Side-chain replacements in a nanobody against an Hpt domain-containing protein

Our target is an Hpt domain-containing protein from Andreprevotia: MFDPREELASIEATFVQLQQLLGMDMRGELLEAYFVTQDECLKRLAQALYAANSNEAVEAAHKLKGAAAQLGAAHMSVLCSQVEQHARAGRLDEVRRQWPPMSELAGQLGQALKR

Our starting nanobody, numbered sequentially along its chain, is: QVQLQESGGGLVQAGGSLRLSCAASGTISSFYLVGWYRQAPGKERELVAGIFGNGLILYADSVKGRFTISRDNAKNTVYLQMNSLKPEDTAVYYCAVIKRGDDNITELYQYWGQGTQVTVSS

Predicted complex (target, then binder):
Amino acid sequence: MFDPREELASIEATFVQLQQLLGMDMRGELLEAYFVTQDECLKRLAQALYAANSNEAVEAAHKLKGAAAQLGAAHMSVLCSQVEQHARAGRLDEVRRQWPPMSELAGQLGQALKR
Amino acid sequence: QVQLQESGGGLVQAGGSLRLSCAASGTISSFYLVGWYRQAPGKERELVAGIFGNGLILYADSVKGRFTISRDNAKNTVYLQMNSLKPEDTAVYYCAVIKRGDDNITELYQYWGQGTQVTVSS
Repeated sequence: MFDPREELASIEATFVQLQQLLGMDMRGELLEAYFVTQDECLKRLAQALYAANSNEAVEAAHKLKGAAAQLGAAHMSVLCSQVEQHARAGRLDEVRRQWPPMSELAGQLGQALKR
Repeated sequence: QVQLQESGGGLVQAGGSLRLSCAASGTISSFYLVGWYRQAPGKERELVAGIFGNGLILYADSVKGRFTISRDNAKNTVYLQMNSLKPEDTAVYYCAVIKRGDDNITELYQYWGQGTQVTVSS
């Protein structure tokens, strides 16, 4: 089950490590890129579910999975992987069941990280 | 384990150009970041340019507008095109990758090539 504090701690650990490895604070750039991608992919996924387009659901979930992993958003990455797997198998009913918790997590990340 | 091999270094006159190449043993598009660092004598190693897995590109302020990083995923190669070279660009240039931990995506590990010398004469 999702724990917002664990997700945020994982993201923060990524930023701390990047500062150490790069000698640069990349928080702003990475967060901006992430939320552009999150918004795009969630819109694509919702449209794919409405249209019963499993290929588009796969592509949207796969893209968000990569962006979440880049940020260190471990729970979002797992959710996207599950959505991707179900969409590849044509199980769009399972994808629809996972939409509300995914959408809720996305909102919580926005509230916590967009200021 | 990641193996990195740099090439393209050498001696060049100020104002000249060089292109560095780095061949990687893994799938370059799957790395968290791939890029170039440099170390001048008596100085700490510093980031020059990098490409994140999501495509975001970054440059050190000192090289913006003069250097261009790119990658060829089919050849697992990253390039650094260095134009308008200055004597202060003289350094050993290292290809580097950052990879996520296999078991824990919150851990980042960095791997280095052996380095290639770039010398810019005035």

Every structure and binding effect that follows is computed rather than measured.

1. We begin with the binder variant N54→Q/L108→T, and the predicted result is a loss of binding relative to the starting design, our first reference. In CDR3, L108 lies against target Q17, L18 and L21, and its backbone hydrogen-bonds to Q17; the shorter threonine only grazes Q17. In CDR2, glutamine gives up the contact that N54 has with target Q70. Either replacement could be responsible, and we keep neither.

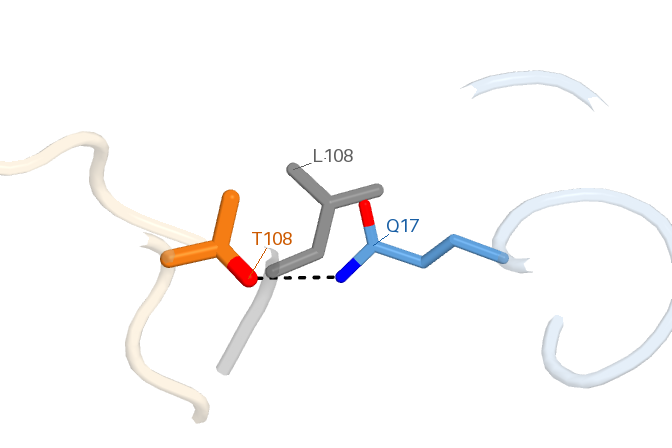
L108→T beside target Q17, with the old binder laid onto the new pose, the old side chain gray, the new one orange and the target blue. The close-ups each come from a single predicted structure, whose polar contacts are dashed; the text goes by what most predictions agree on, which may be fewer bonds.

2. The model suggests that I98→E, in CDR3, leaves affinity lower than before. Glutamate still reaches target L21, as isoleucine does, but binder L108 and Q110 lose that leucine, and framework Y37 loses its hydrogen bond to the L21 backbone. A charge is probably unwelcome in this nonpolar cluster, so I98 stays.

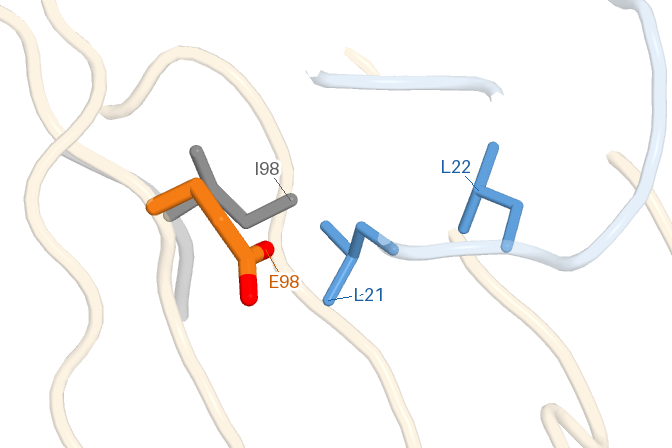
I98→E with target L21 and L22.

3. With N54→F/L56→D in CDR2, the binder is predicted to bind less readily. Phenylalanine adds target L30 and A33 to the existing Q70 contact, but aspartate loses the contact of L56 with target E29, and binder F52 leaves target L18. Repulsion between aspartate and E29 is plausible, though this round cannot separate the two replacements. Both are dropped.

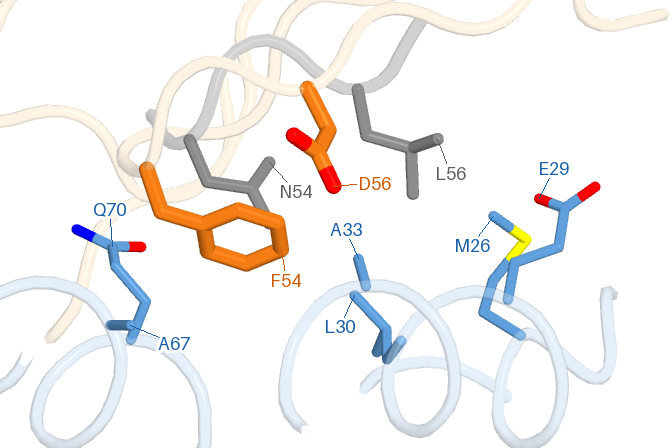
N54→F/L56→D among target E29, L30, A33 and Q70.

4. If we make N54→K alone, the binder is expected to bind less strongly. Lysine only brushes target Q70, where asparagine sits against it. Over in CDR3, I105 picks up target A69, but L108 loses target L18 and L21 and its hydrogen bond to Q17. The long, charged side chain may be shifting how the whole nanobody sits. We retain N54.

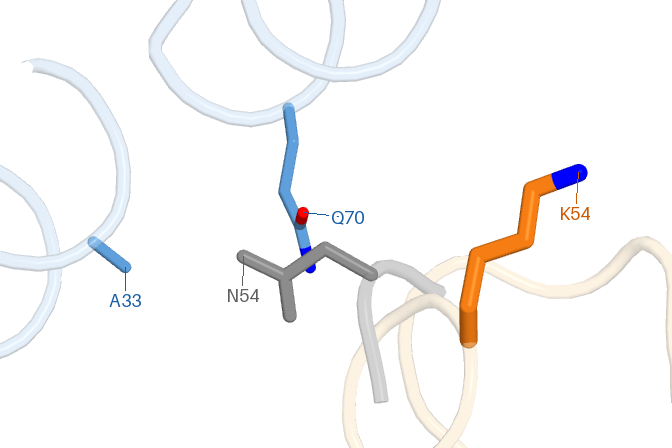
N54→K near target A33 and Q70.

5. Introduced into CDR2, G53→Y/L56→F gives a predicted affinity that is roughly conserved. Tyrosine leans on target Q70, and phenylalanine covers target M26 as well as E29. Other contacts are traded: a hydrogen bond to Q70 appears from binder S30 and disappears from binder Y32, while binder L47 and F52 lose target L22 and L18, respectively. Gains and losses seem to cancel, and the reference stands.

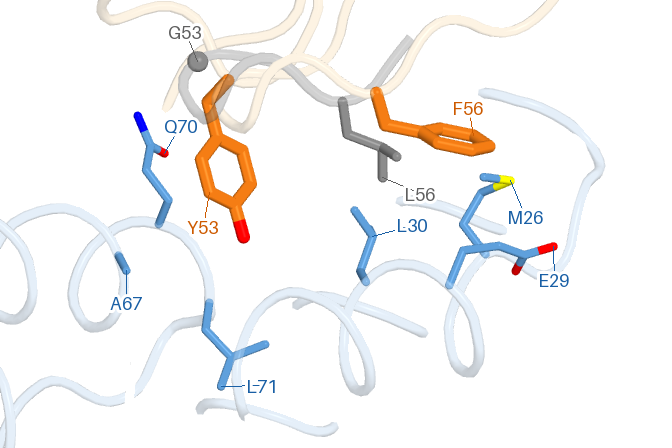
G53→Y/L56→F with target M26, E29, L30 and Q70.

6. Next we examine T106→G, in CDR3, and computed binding is about level with the reference. The side-chain contact with target S10 goes, but the hydrogen bond to target Q17 survives, since it comes from the binder's backbone. The threonine side chain apparently contributes little, although without a gain it stays in place.

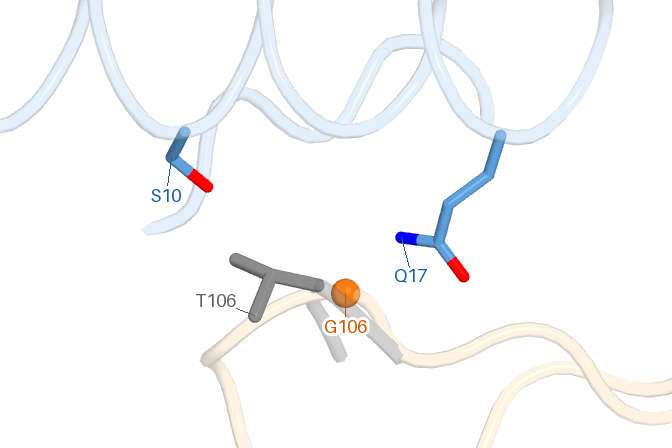
T106→G beside target S10 and Q17.

7. The model suggests that F52→Y/E107→H lowers affinity. In CDR2, F52 nestles among target L18, M26, L30 and Q70; tyrosine loses L18, and binder L56 parts from target E29. In CDR3, histidine turns a marginal contact with target Q17 into a hydrogen bond. A hydroxyl may suit the largely nonpolar site of F52 poorly, but its effect is not isolated, and the pair is set aside.

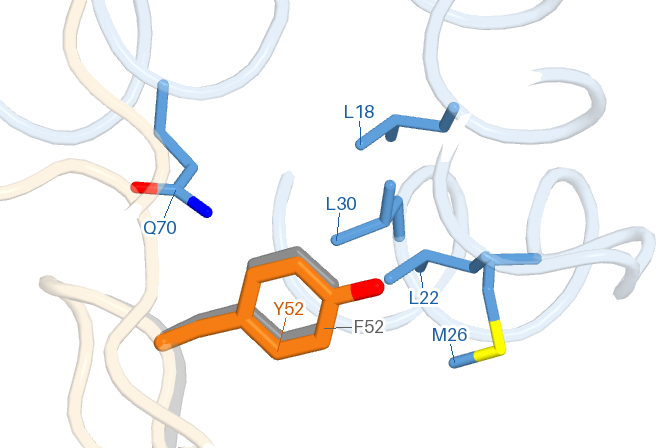
F52→Y among target L18, L22, M26, L30 and Q70.

8. Carrying R100→Q in CDR3, the binder is now predicted to bind more readily. Arginine only skims target A69 and Q70, whereas glutamine hydrogen-bonds to the backbone of A69, and binder I105 also settles against that alanine. A shorter, neutral amide seems to fit this stretch of helix better than a long, charged group. This variant becomes the reference.

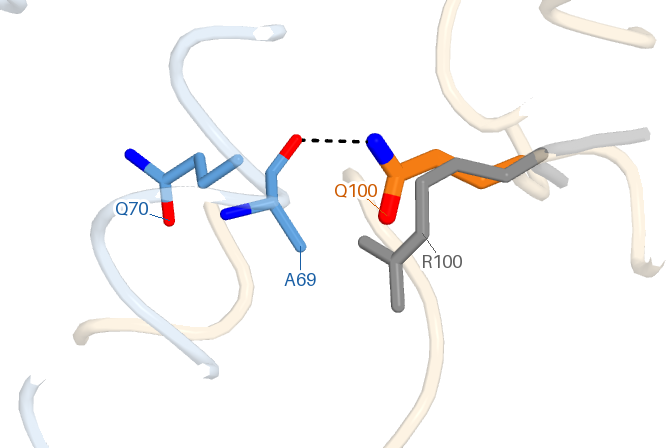
R100→Q next to target A69 and Q70.

9. If the new reference receives N54→G, it is expected to bind less strongly. With no side chain at this CDR2 position, contact with target Q70 nearly vanishes, and no other contact changes. That suggests the asparagine side chain is useful in itself, although glycine may also loosen the loop. N54 remains.

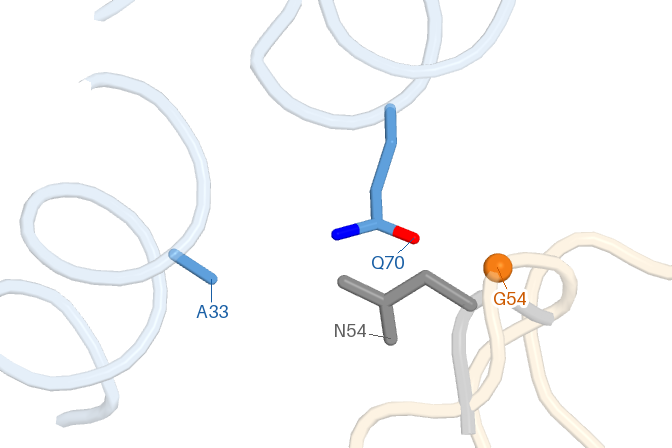
N54→G with target A33 and Q70.

10. Introduced together, L33→A/G53→N gives a modelled affinity that is essentially unchanged. Shortening binder L33, in CDR1, removes its contact with target L22, while position 53 stays at the fringe of target Q70. Meanwhile binder F52 reaches target L22, binder L56 reaches target L30, and binder N54 hydrogen-bonds to Q70. These additions may make up for the missing leucine. Neither replacement is carried forward.

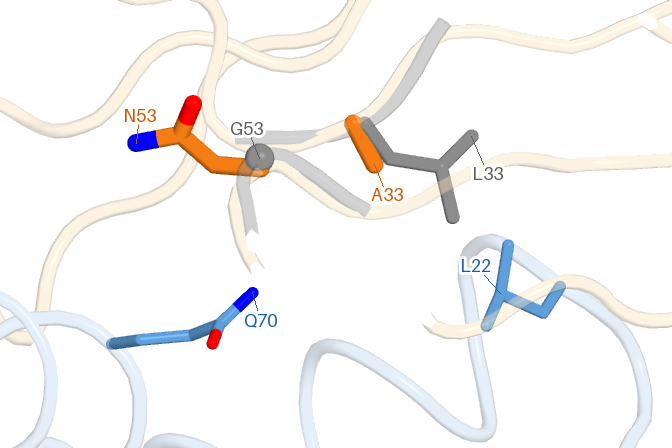
L33→A/G53→N near target L22 and Q70.

11. For the F52→I/G53→E variant, the predicted result is a large loss of binding relative to the reference. Isoleucine loses the ring's contacts with target L18 and M26 and hardly reaches L30 and Q70. Glutamate, like the glycine before it, scarcely meets target Q70. Since position 53 accepts larger residues in rounds 5 and 10, the missing ring is the likelier cause, though the new charge may contribute. We discard both.

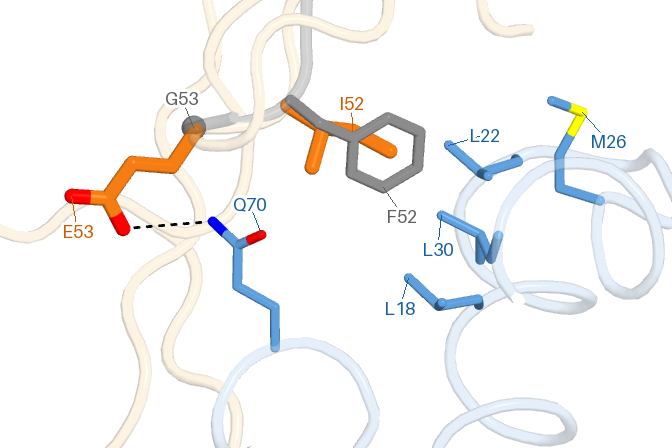
F52→I/G53→E among target L18, L22, M26, L30 and Q70.

12. The model suggests that N54→S leaves affinity about where it was. Asparagine rests against target Q70, and serine hydrogen-bonds to it through both backbone and side chain, while binder F52 loses target L18. Set beside lysine and glycine, this points to a preference for a compact polar side chain that can engage Q70. The reference keeps its asparagine.

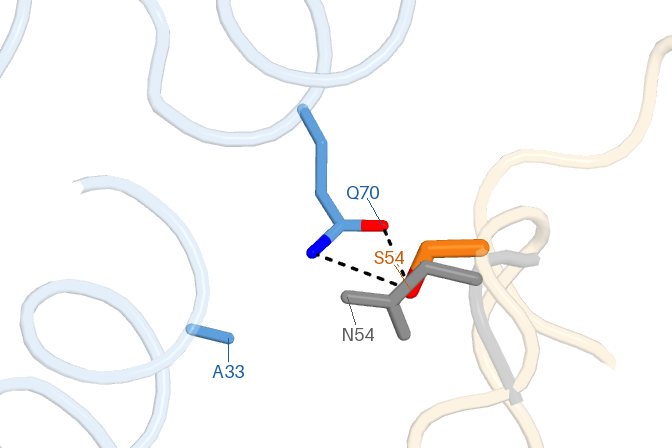
N54→S beside target A33 and Q70.

13. Given L56→Y in CDR2, the binder is predicted to bind less readily. Tyrosine keeps target E29 and adds M26, and binder N54 gains a hydrogen bond to target Q70, yet binder F52 loses both target L18 and M26. Perhaps tyrosine crowds F52 away from the methionine, a contact that survives with phenylalanine at 56 in round 5. We stay with leucine.

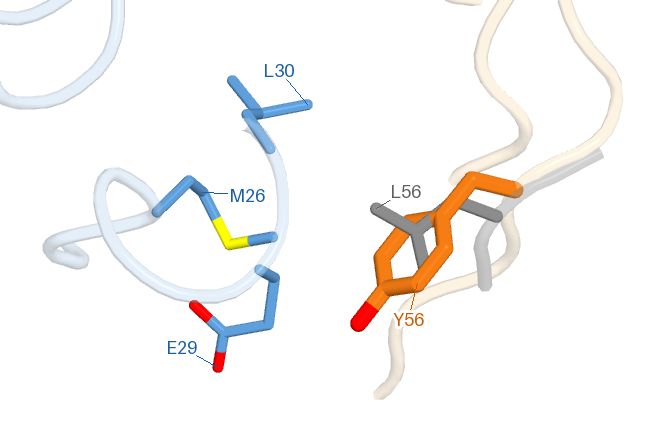
L56→Y with target M26, E29 and L30.

14. If we make L108→I in CDR3, the binder is expected to bind far less strongly. Isoleucine still touches target Q17, but loses the backbone hydrogen bond to it and the contacts with target L18 and L21; binder T106 also leaves target S10. These side chains are isomers, so shape is the likely issue. Isoleucine, like threonine in round 1, branches next to the backbone and may not reach in as leucine does. L108 stays.

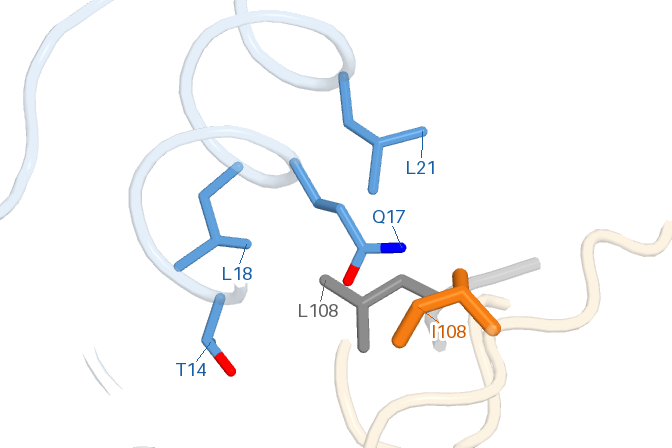
L108→I alongside target T14, Q17, L18 and L21.

15. Introduced into CDR3, I105→L/T106→N gives a computed affinity that is about the same. Leucine covers target A69, G72 and A74 just as isoleucine does. Asparagine gives up the backbone hydrogen bond to target Q17, but hydrogen-bonds to target S10 and T14 and touches A13. New polar contacts must compete with water, which may explain the lack of benefit. The reference is unchanged.

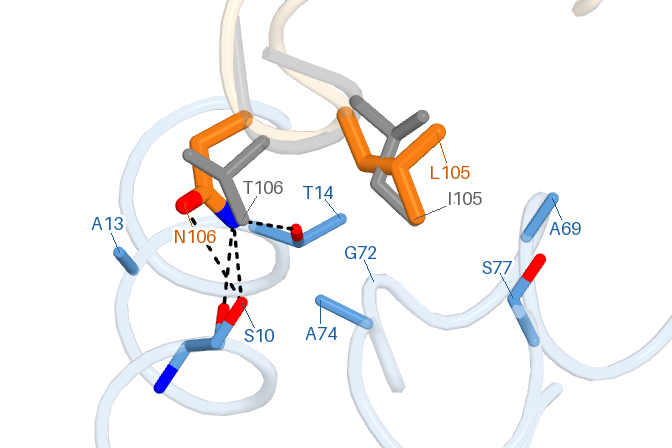
I105→L/T106→N with target S10, A13, T14, A69, G72 and A74.

16. We turn to L58→P/Q110→I, and the predicted result is a gain in binding over the reference. In CDR2, proline keeps target M26 and adds M24. In CDR3, isoleucine meets target L21 as glutamine does, but offers it a wholly nonpolar side chain. Binder F52 and L56 also gain target L22 and L30, respectively. Better hydrophobic coverage is a reasonable reading, though we cannot credit either replacement alone. Both enter the reference.

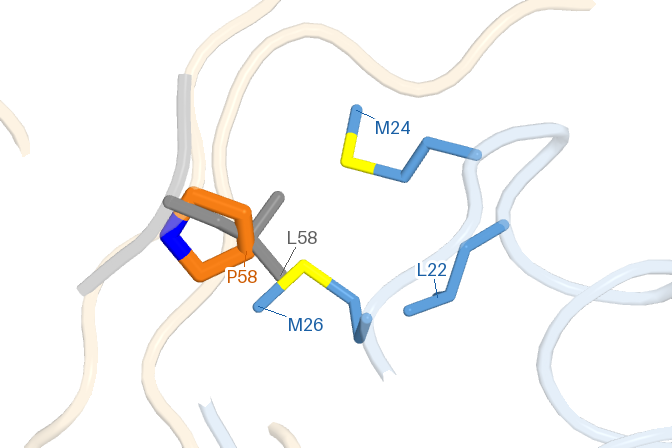
L58→P near target L22, M24 and M26.

17. The model suggests that Q100→P leaves affinity lower than before. Proline loses the hydrogen bond to the backbone of target A69, and binder I105 comes away from target A69, G72 and A74. Proline has no hydrogen-bond donor and restricts the backbone, so it probably both removes an anchor and reshapes CDR3. We keep Q100.

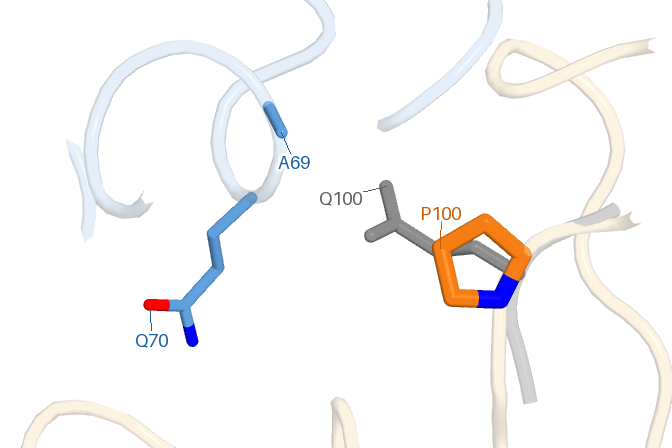
Q100→P beside target A69 and Q70.

18. With P58→A, the binder is predicted to bind much as before. Alanine holds target M26 but not M24; binder L56 gains M26, and binder F52 loses target L22. The proline ring therefore looks dispensable, which hints, without proving it, that I110 matters to the gain in round 16. Proline remains in the reference.

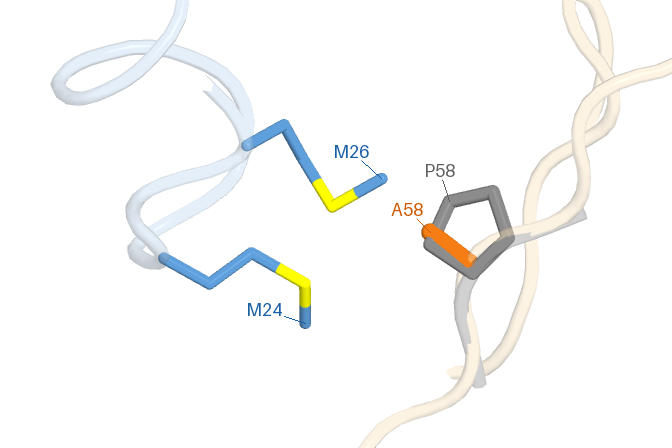
P58→A with target M24 and M26.

19. If the binder takes L56→S/I105→L, it is expected to bind less strongly. In CDR2, L56 lies along target E29 and L30, whereas serine only grazes E29. In CDR3, leucine retains target A69 and A74 but misses G72. Because I105→L is tolerated with another partner in round 15, the smaller, polar residue at 56 is the stronger suspect. Neither is adopted.

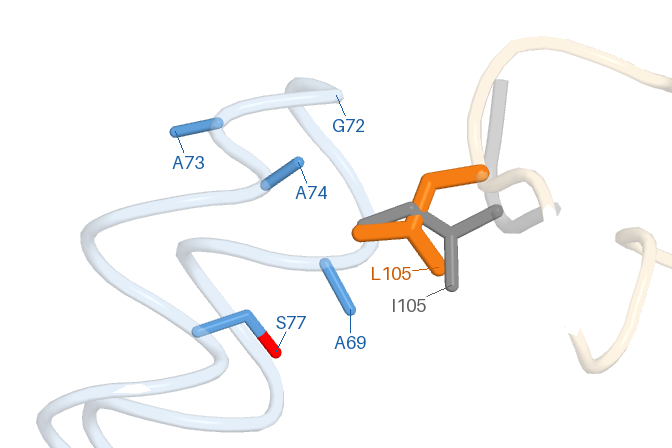
I105→L among target A69, G72, A73, A74 and S77.

The best design overall is the reference from round 16. It carries L58→P/R100→Q/Q110→I, has a confidently modelled interface, and is predicted to bind far better than the starting nanobody. Its sequence is: QVQLQESGGGLVQAGGSLRLSCAASGTISSFYLVGWYRQAPGKERELVAGIFGNGLIPYADSVKGRFTISRDNAKNTVYLQMNSLKPEDTAVYYCAVIKQGDDNITELYIYWGQGTQVTVSS

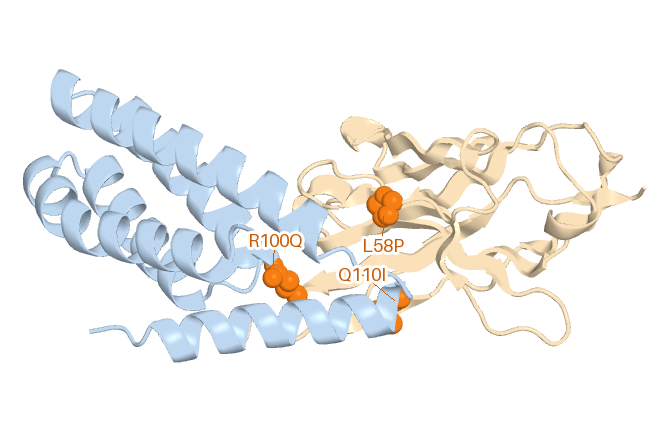
The whole final complex, with the target pale blue, the binder pale orange and the side chains of L58→P/R100→Q/Q110→I as orange spheres.

So what does this target want from a binder? The predictions favor nonpolar side chains of suitable shape over target L18, L21, L22, M26 and L30. Binder L108 and, probably, F52 carry much of this interface, supported by isoleucines at 98 and 110 and leucine at 56, with proline or alanine at 58. Around that patch, they favor neutral hydrogen-bonding groups: glutamine at binder position 100 for the backbone of target A69, and asparagine or serine at 54 for target Q70. Binder Y32 and Y37 also hydrogen-bond to the target's backbone, though no round replaces them, and binder positions 53 and 106 look more permissive.

On the binder, the predictions argue against glutamate at 98, lysine or glycine at 54, proline at 100, tyrosine at 56 and branching next to the backbone at 108. Less directly, the paired replacements warn against altering the ring of F52 or putting a small polar or acidic residue at 56.